A helical surface that mixes greasy and charged side chains asks two things of a binder: it has to cover the hydrophobic patch, and it has to offer partners to the polar groups it shields from water. That was the problem posed by a site on an RNA polymerase protein from Paenibacillus, and the binder set against it was a nanobody. All the structures and binding effects described here were predicted by computer, and none was measured.

The target sequence: MEWNEEVIRAQQGDQQAFTKLIHRLDMNLYRLARSILRNDEDCADAIQETIVKAYLSLAQLRQPKAFKSWIYRILINECYATLRRQERVVSTGEEISIADVHNYYERVDLLEVVDQLDQELRAAVILYYFEDIAVRDIAKLLAISPGTVKSRLYRARAILAAKLELETDGGIRYE

The starting nanobody: DVQLVESGGGLVQPGGSLRLSCAASESIFRFSSMAWYRQGPGEQRELVAVIARTGSAEYADSVKGRFTISRDNAKNMVYLLMSNLRPEDTAVYYCNRFLGDPWGQGTQVTVSS

Backbone model:
């Protein structure tokens, strides 16, 4: 309810309410953008475009409780637009596994482990576990089948479990 | 440390046109969506138009089709071309980065019937 009240105030033109909503989501927006895009500058551009479009169209959001999924849809659309512009250029930033050399030194929380997942797995995990969005709605947001969402979540869980076991071997968790 | 200088306001008859200019420091302009706002007598400041670093523009419904925002990234300038002006457009117009602080002095636009 506190969240919904802030959305309603922002719909009425309260810029501080809007800014508070965005501030509460800033890391979530970043992680979602990063799950799709390759670099921080592109992420920042996509997030900025998203915030502008959200601000200008917020009054048209019929259900304040849908604010998170609504703004995530805008962000995903902006991120895919960026990918389409880059499609003709083979990335010079090849995804080399530097992490294999330095995994011993990583002291990571859950969110950092999630950031290491493949792009498609990261997006599904963020939306389902961190944003509490149902599989059906994730499927709509990502333009994939619900079965594909479930498959990605299943694979992501296996990878996360393995990485967390490696991390706990480096820490004294069972004493 | 942040500099925003609005200019180009003035007195104009209904149906007339004005072009507002905004000079912004490089630190504000370089990576930001830039915006024009306005504040009428006794009213709250409201967003008028936004232009992204890439040039994509969005407008408030009250000015859509009459106002055009543009930017010159090489000169760190933002412009607002206002056409078909109405008495309701009378306000102090401000330039800033989208949702930014602090504010410049603004430029007065008066549309008198």

Residues are numbered sequentially along each chain, not by an antibody scheme. In the starting model, the target's F18, I51, V52, Y55 and L56 formed the hydrophobic surface, met by the nanobody's framework L47, CDR2 V50 and E58, and CDR3 F98 and L99. Alongside lay the target's polar D45, Q48 and E49. Each step mutated the best design so far, called the reference.

The first step was E58H, replacing a CDR2 glutamate that rested against target V52 and L56. The model suggested that this left affinity far higher than before. The histidine kept those contacts, reached target K53 and hydrogen-bonded to target E49, while binder S33 gained a hydrogen bond to target Q48. Trading a negative charge near E49 for a hydrogen-bond partner probably explained the gain, and this variant became the reference.

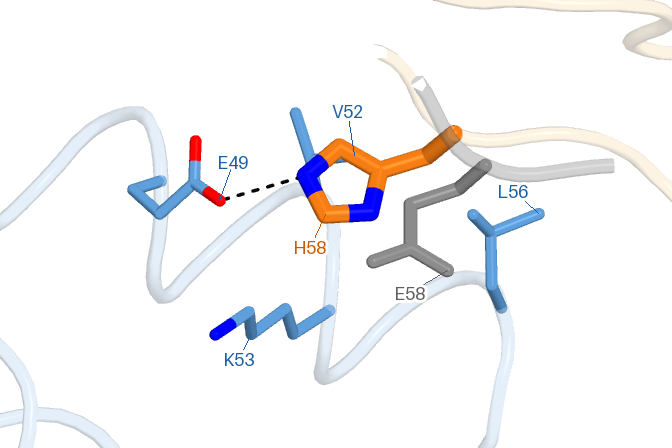
E58H beside target E49, V52, K53 and L56, with the old side chain in gray, the new one in orange and target residues in blue. Each close-up shows one of several predicted models, with close polar atoms joined by dashes; the discussion ignores those that don't recur across predictions.

Next came L99N, at a CDR3 leucine that lay against target F18 and Y55. Predicted engagement of the target waned sharply, and the variant could not be placed reliably. Asparagine is close to leucine in size but polar, which likely made it a poor partner for two aromatic rings.

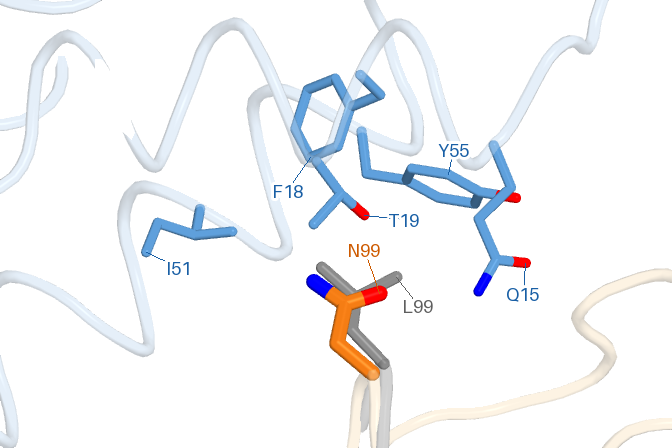
L99N overlaid on the earlier pose, with target Q15, F18, T19, I51 and Y55.

Y59L+F98Q changed a CDR2 tyrosine that grazed target L56 and a CDR3 phenylalanine that covered target I51, V52 and Y55. For this pair, computed binding was much lower, with no dependable binding geometry. Losing the ring over the hydrophobic patch was the likelier cause, though the two mutations were not separated.

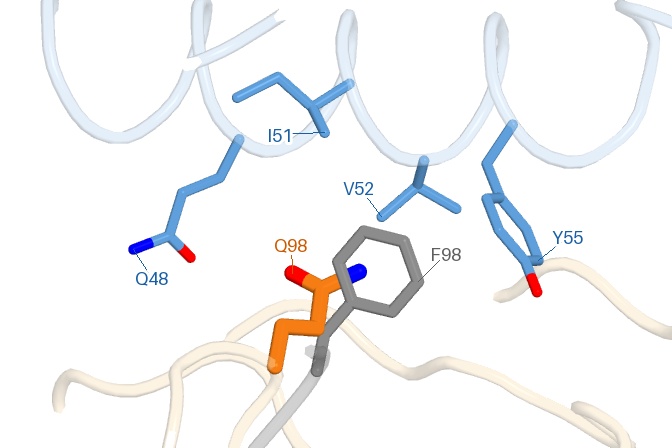
F98Q overlaid on the earlier pose, with target Q48, I51, V52 and Y55.

Y59Q+F98L+L99H altered the same two positions, along with the leucine beside target F18 and Y55. This variant's predicted affinity sank far below the reference, and its placement was uncertain. A smaller side chain at 98 and a more polar one at 99 may together have weakened the hold of CDR3.

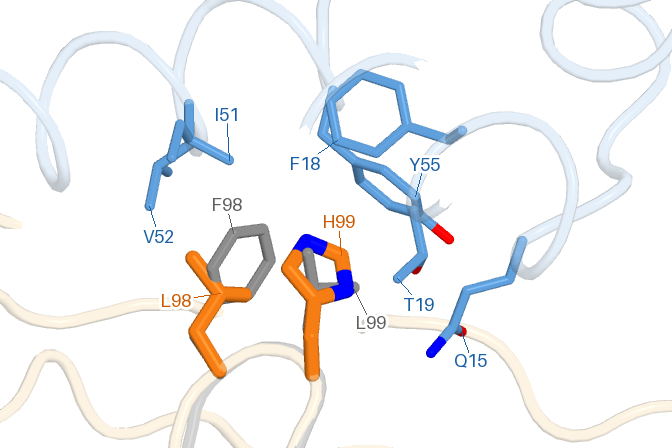
L99H and F98L overlaid on the earlier pose, with target Q15, F18, T19, I51, V52 and Y55.

H58Y replaced the histidine that bonded to target E49 and leaned on E49, V52, K53 and L56. Modelled binding deteriorated, so H58 stayed. The tyrosine still hydrogen-bonded to E49, as binder T54 now did too, and it touched the other three residues, but it no longer packed against E49. The larger ring may have fitted less snugly, although the contacts alone did not settle the matter.

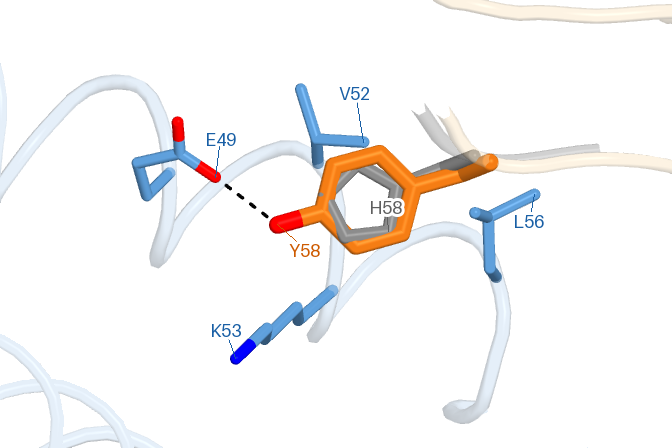
H58Y with target E49, V52, K53 and L56.

S33L+H58D changed that histidine and the CDR1 serine bonded to target Q48. The model put affinity far lower than before and gave no trustworthy complex. Either mutation could have been responsible: a leucine side chain cannot hydrogen-bond, and aspartate returned a negative charge to the neighborhood of target E49.

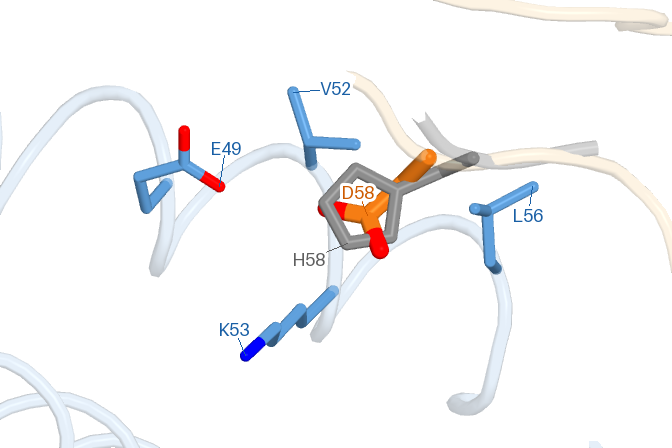
H58D with target E49, V52, K53 and L56.

L99I exchanged the leucine on target F18 and Y55 for its isomer. Computed engagement fell steeply. The isoleucine touched target T19 and lost both aromatic partners. Because isoleucine branches closer to the backbone, this suggested that position 99 needed a suitable shape as well as hydrophobicity.

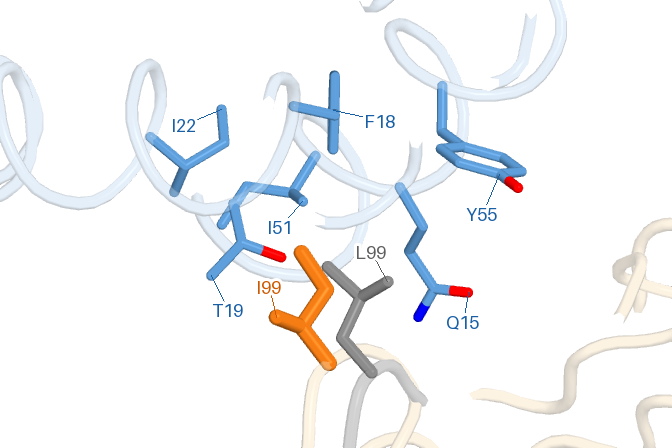
L99I with target Q15, F18, T19, I22, I51 and Y55.

S32N+L99F revisited that leucine and changed a CDR1 serine that only brushed target Q48. For this pair, predicted binding was about steady, and the reference was kept. N32 remained peripheral, while F99 lay against target Q15, F18 and Y55. Phenylalanine, like leucine, is nonpolar and unbranched at its first side-chain carbon, which may have let it reach the rings that isoleucine missed.

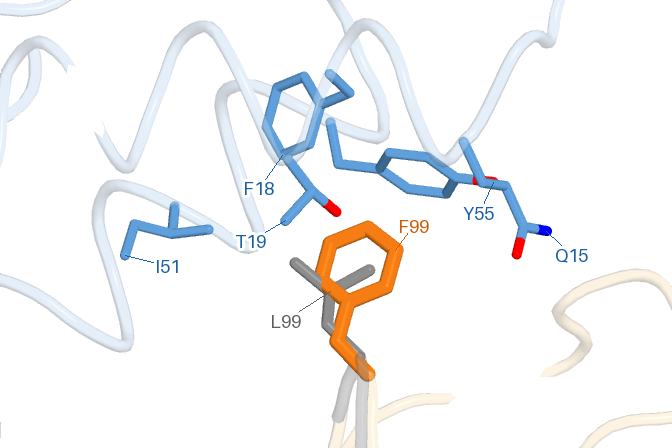
L99F with target Q15, F18, T19, I51 and Y55.

T54Y enlarged a CDR2 threonine that made glancing contact with target D45. The variant's expected affinity dropped below the reference, even though the tyrosine now pressed against D45. Covering a carboxylate with a ring can displace water without replacing its hydrogen bonds, a possible reason why more contact did not help.

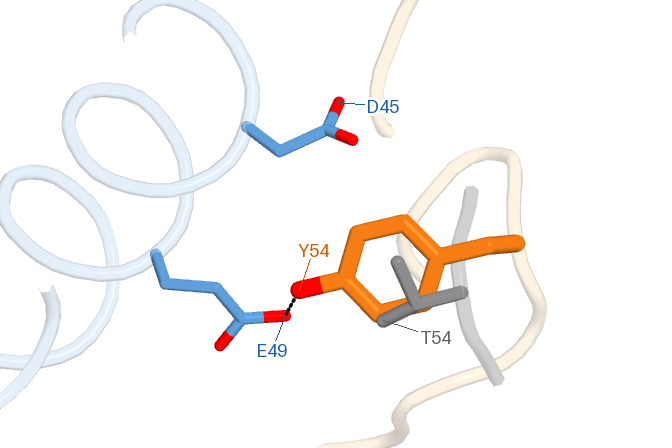
T54Y with target D45 and E49.

R53K+S56G+F98S involved three binder contacts: the R53 salt bridge to target D45, the S56 hydrogen bond to target E49, and the F98 ring on target I51, V52 and Y55. Modelled binding deteriorated severely, and no convincing arrangement emerged. Lysine preserved the charge, but glycine lacked the hydroxyl and serine lacked the ring, so several losses may have added up.

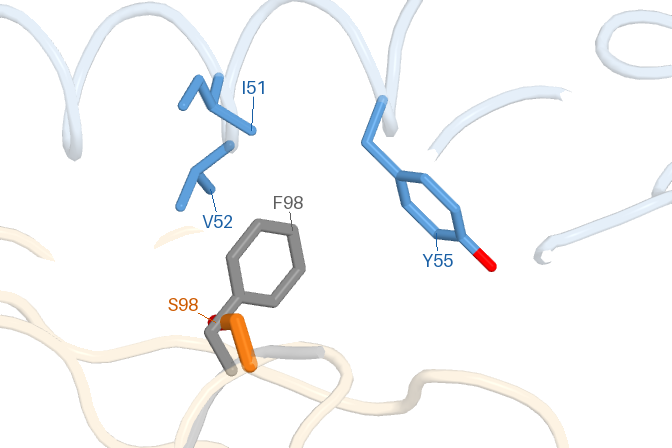
F98S overlaid on the earlier pose, with target I51, V52 and Y55.

S32R+T54A+F98R changed the same phenylalanine and two residues that skimmed target Q48 and D45, respectively. The model suggested that affinity ended up far lower, and it could not position the nanobody with confidence. A charged arginine over the hydrophobic patch was a plausible culprit, though it was not tested alone.

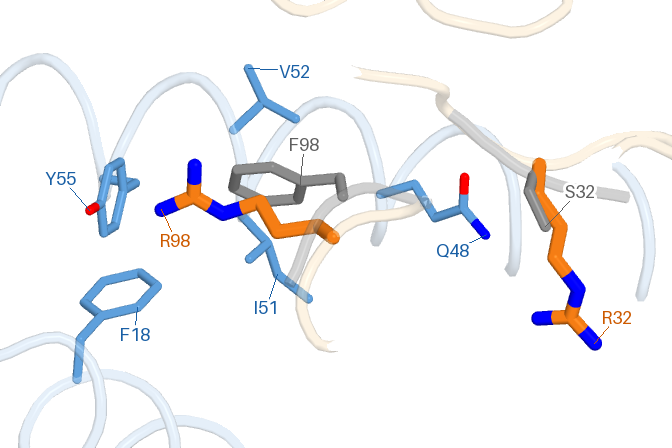
F98R and S32R overlaid on the earlier pose, with target F18, Q48, I51, V52 and Y55.

S33L+F98L+L99F replaced the serine bonded to target Q48 and swapped the two CDR3 residues that shared target Y55. Predicted engagement waned greatly, leaving no reliable pose. Since F99 had been tolerated alongside S32N, suspicion fell on S33L, F98L or the combination.

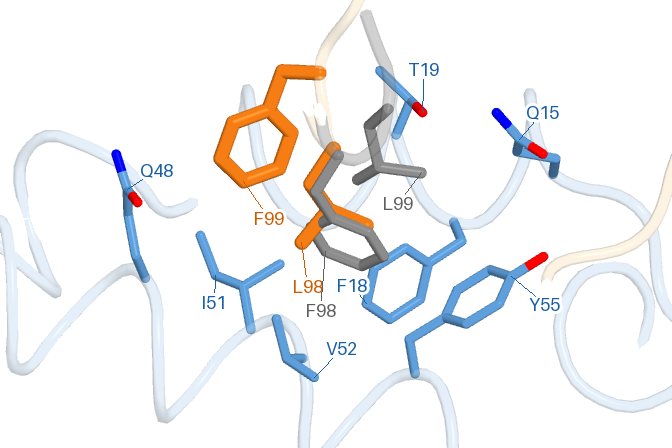
L99F and F98L overlaid on the earlier pose, with target Q15, F18, T19, Q48, I51, V52 and Y55.

S33T+R53S+H58Y altered the binder's polar links to target Q48, D45 and E49, in that order. For this trio, computed binding was much lower and the geometry was unresolved. H58Y had been unfavorable by itself, and removing the salt bridge probably added to the cost, while the share of S33T remained unknown.

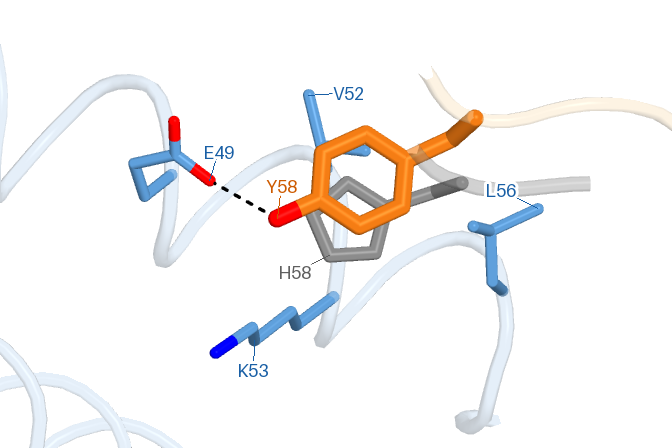
H58Y with target E49, V52, K53 and L56.

V50A+A52L shrank a CDR2 valine that sat on target V52 and enlarged an alanine that scarcely reached target E49. The variant's predicted affinity rose above the reference, and both mutations were carried forward. Binder L52 lay along target Q48 and E49, whereas A50 hardly met target V52. The leucine may have filled space beside the carbon stems of those polar residues, outweighing the lost valine contact, but neither mutation was tried separately.

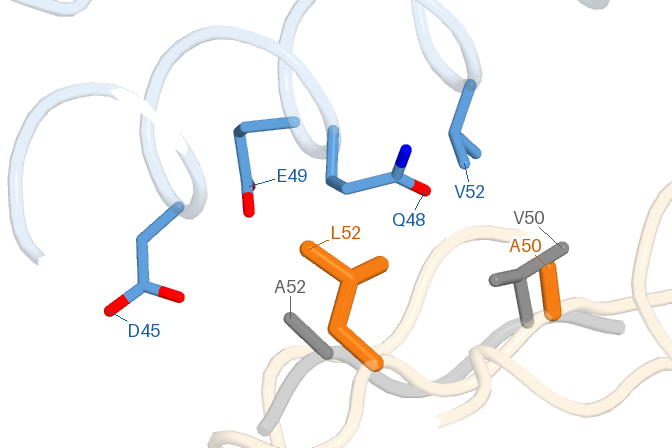
A52L and V50A with target D45, Q48, E49 and V52.

F31G+A50V+Y59F changed a CDR1 phenylalanine with no lasting target contact, the alanine just introduced near target V52, and the tyrosine at the edge of target L56. Modelled binding improved, making this variant the reference. The restored valine again rested on target V52, while G31 made no stable contact and F59 still only grazed L56. The recovered packing offered a reasonable explanation, though indirect effects of the other two mutations could not be excluded.

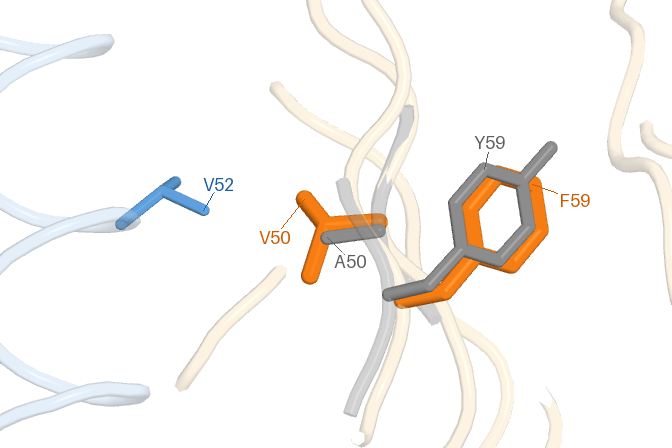
A50V and Y59F with target V52.

That design was the best overall. It differed from the start by F31G+A52L+E58H+Y59F, had a confidently modelled interface, and was predicted to bind far better.

The final nanobody: DVQLVESGGGLVQPGGSLRLSCAASESIFRGSSMAWYRQGPGEQRELVAVILRTGSAHFADSVKGRFTISRDNAKNMVYLLMSNLRPEDTAVYYCNRFLGDPWGQGTQVTVSS

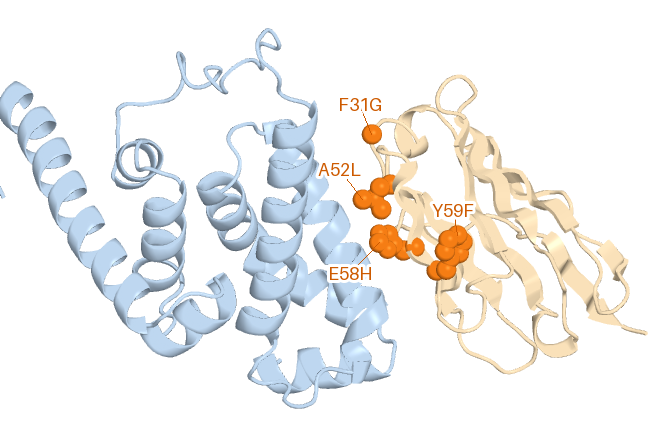
The final complex, with the target in pale blue, the nanobody in pale orange and side chains that differ from the start as orange spheres.

The predictions favored a binder that covered the hydrophobic patch with well-fitted nonpolar side chains: F98 on target I51, V52 and Y55, L47 on target Y55 and L56, and V50 on target V52. At binder position 99, leucine suited target F18 and Y55, and phenylalanine appeared acceptable. On the polar side, they favored histidine at 58 and serine at 56 for target E49, arginine at 53 for target D45, and serine at 33 for target Q48, with leucine at 52 lying along Q48 and E49. Of those five, only position 58 was tested by single mutations.

They argued against an acid or tyrosine at binder position 58, asparagine or isoleucine at 99, and a bulky tyrosine at 54. Every variant that replaced F98, S33 or R53 was also predicted to bind far worse, always in company with other mutations, so the cautious reading was to keep all three.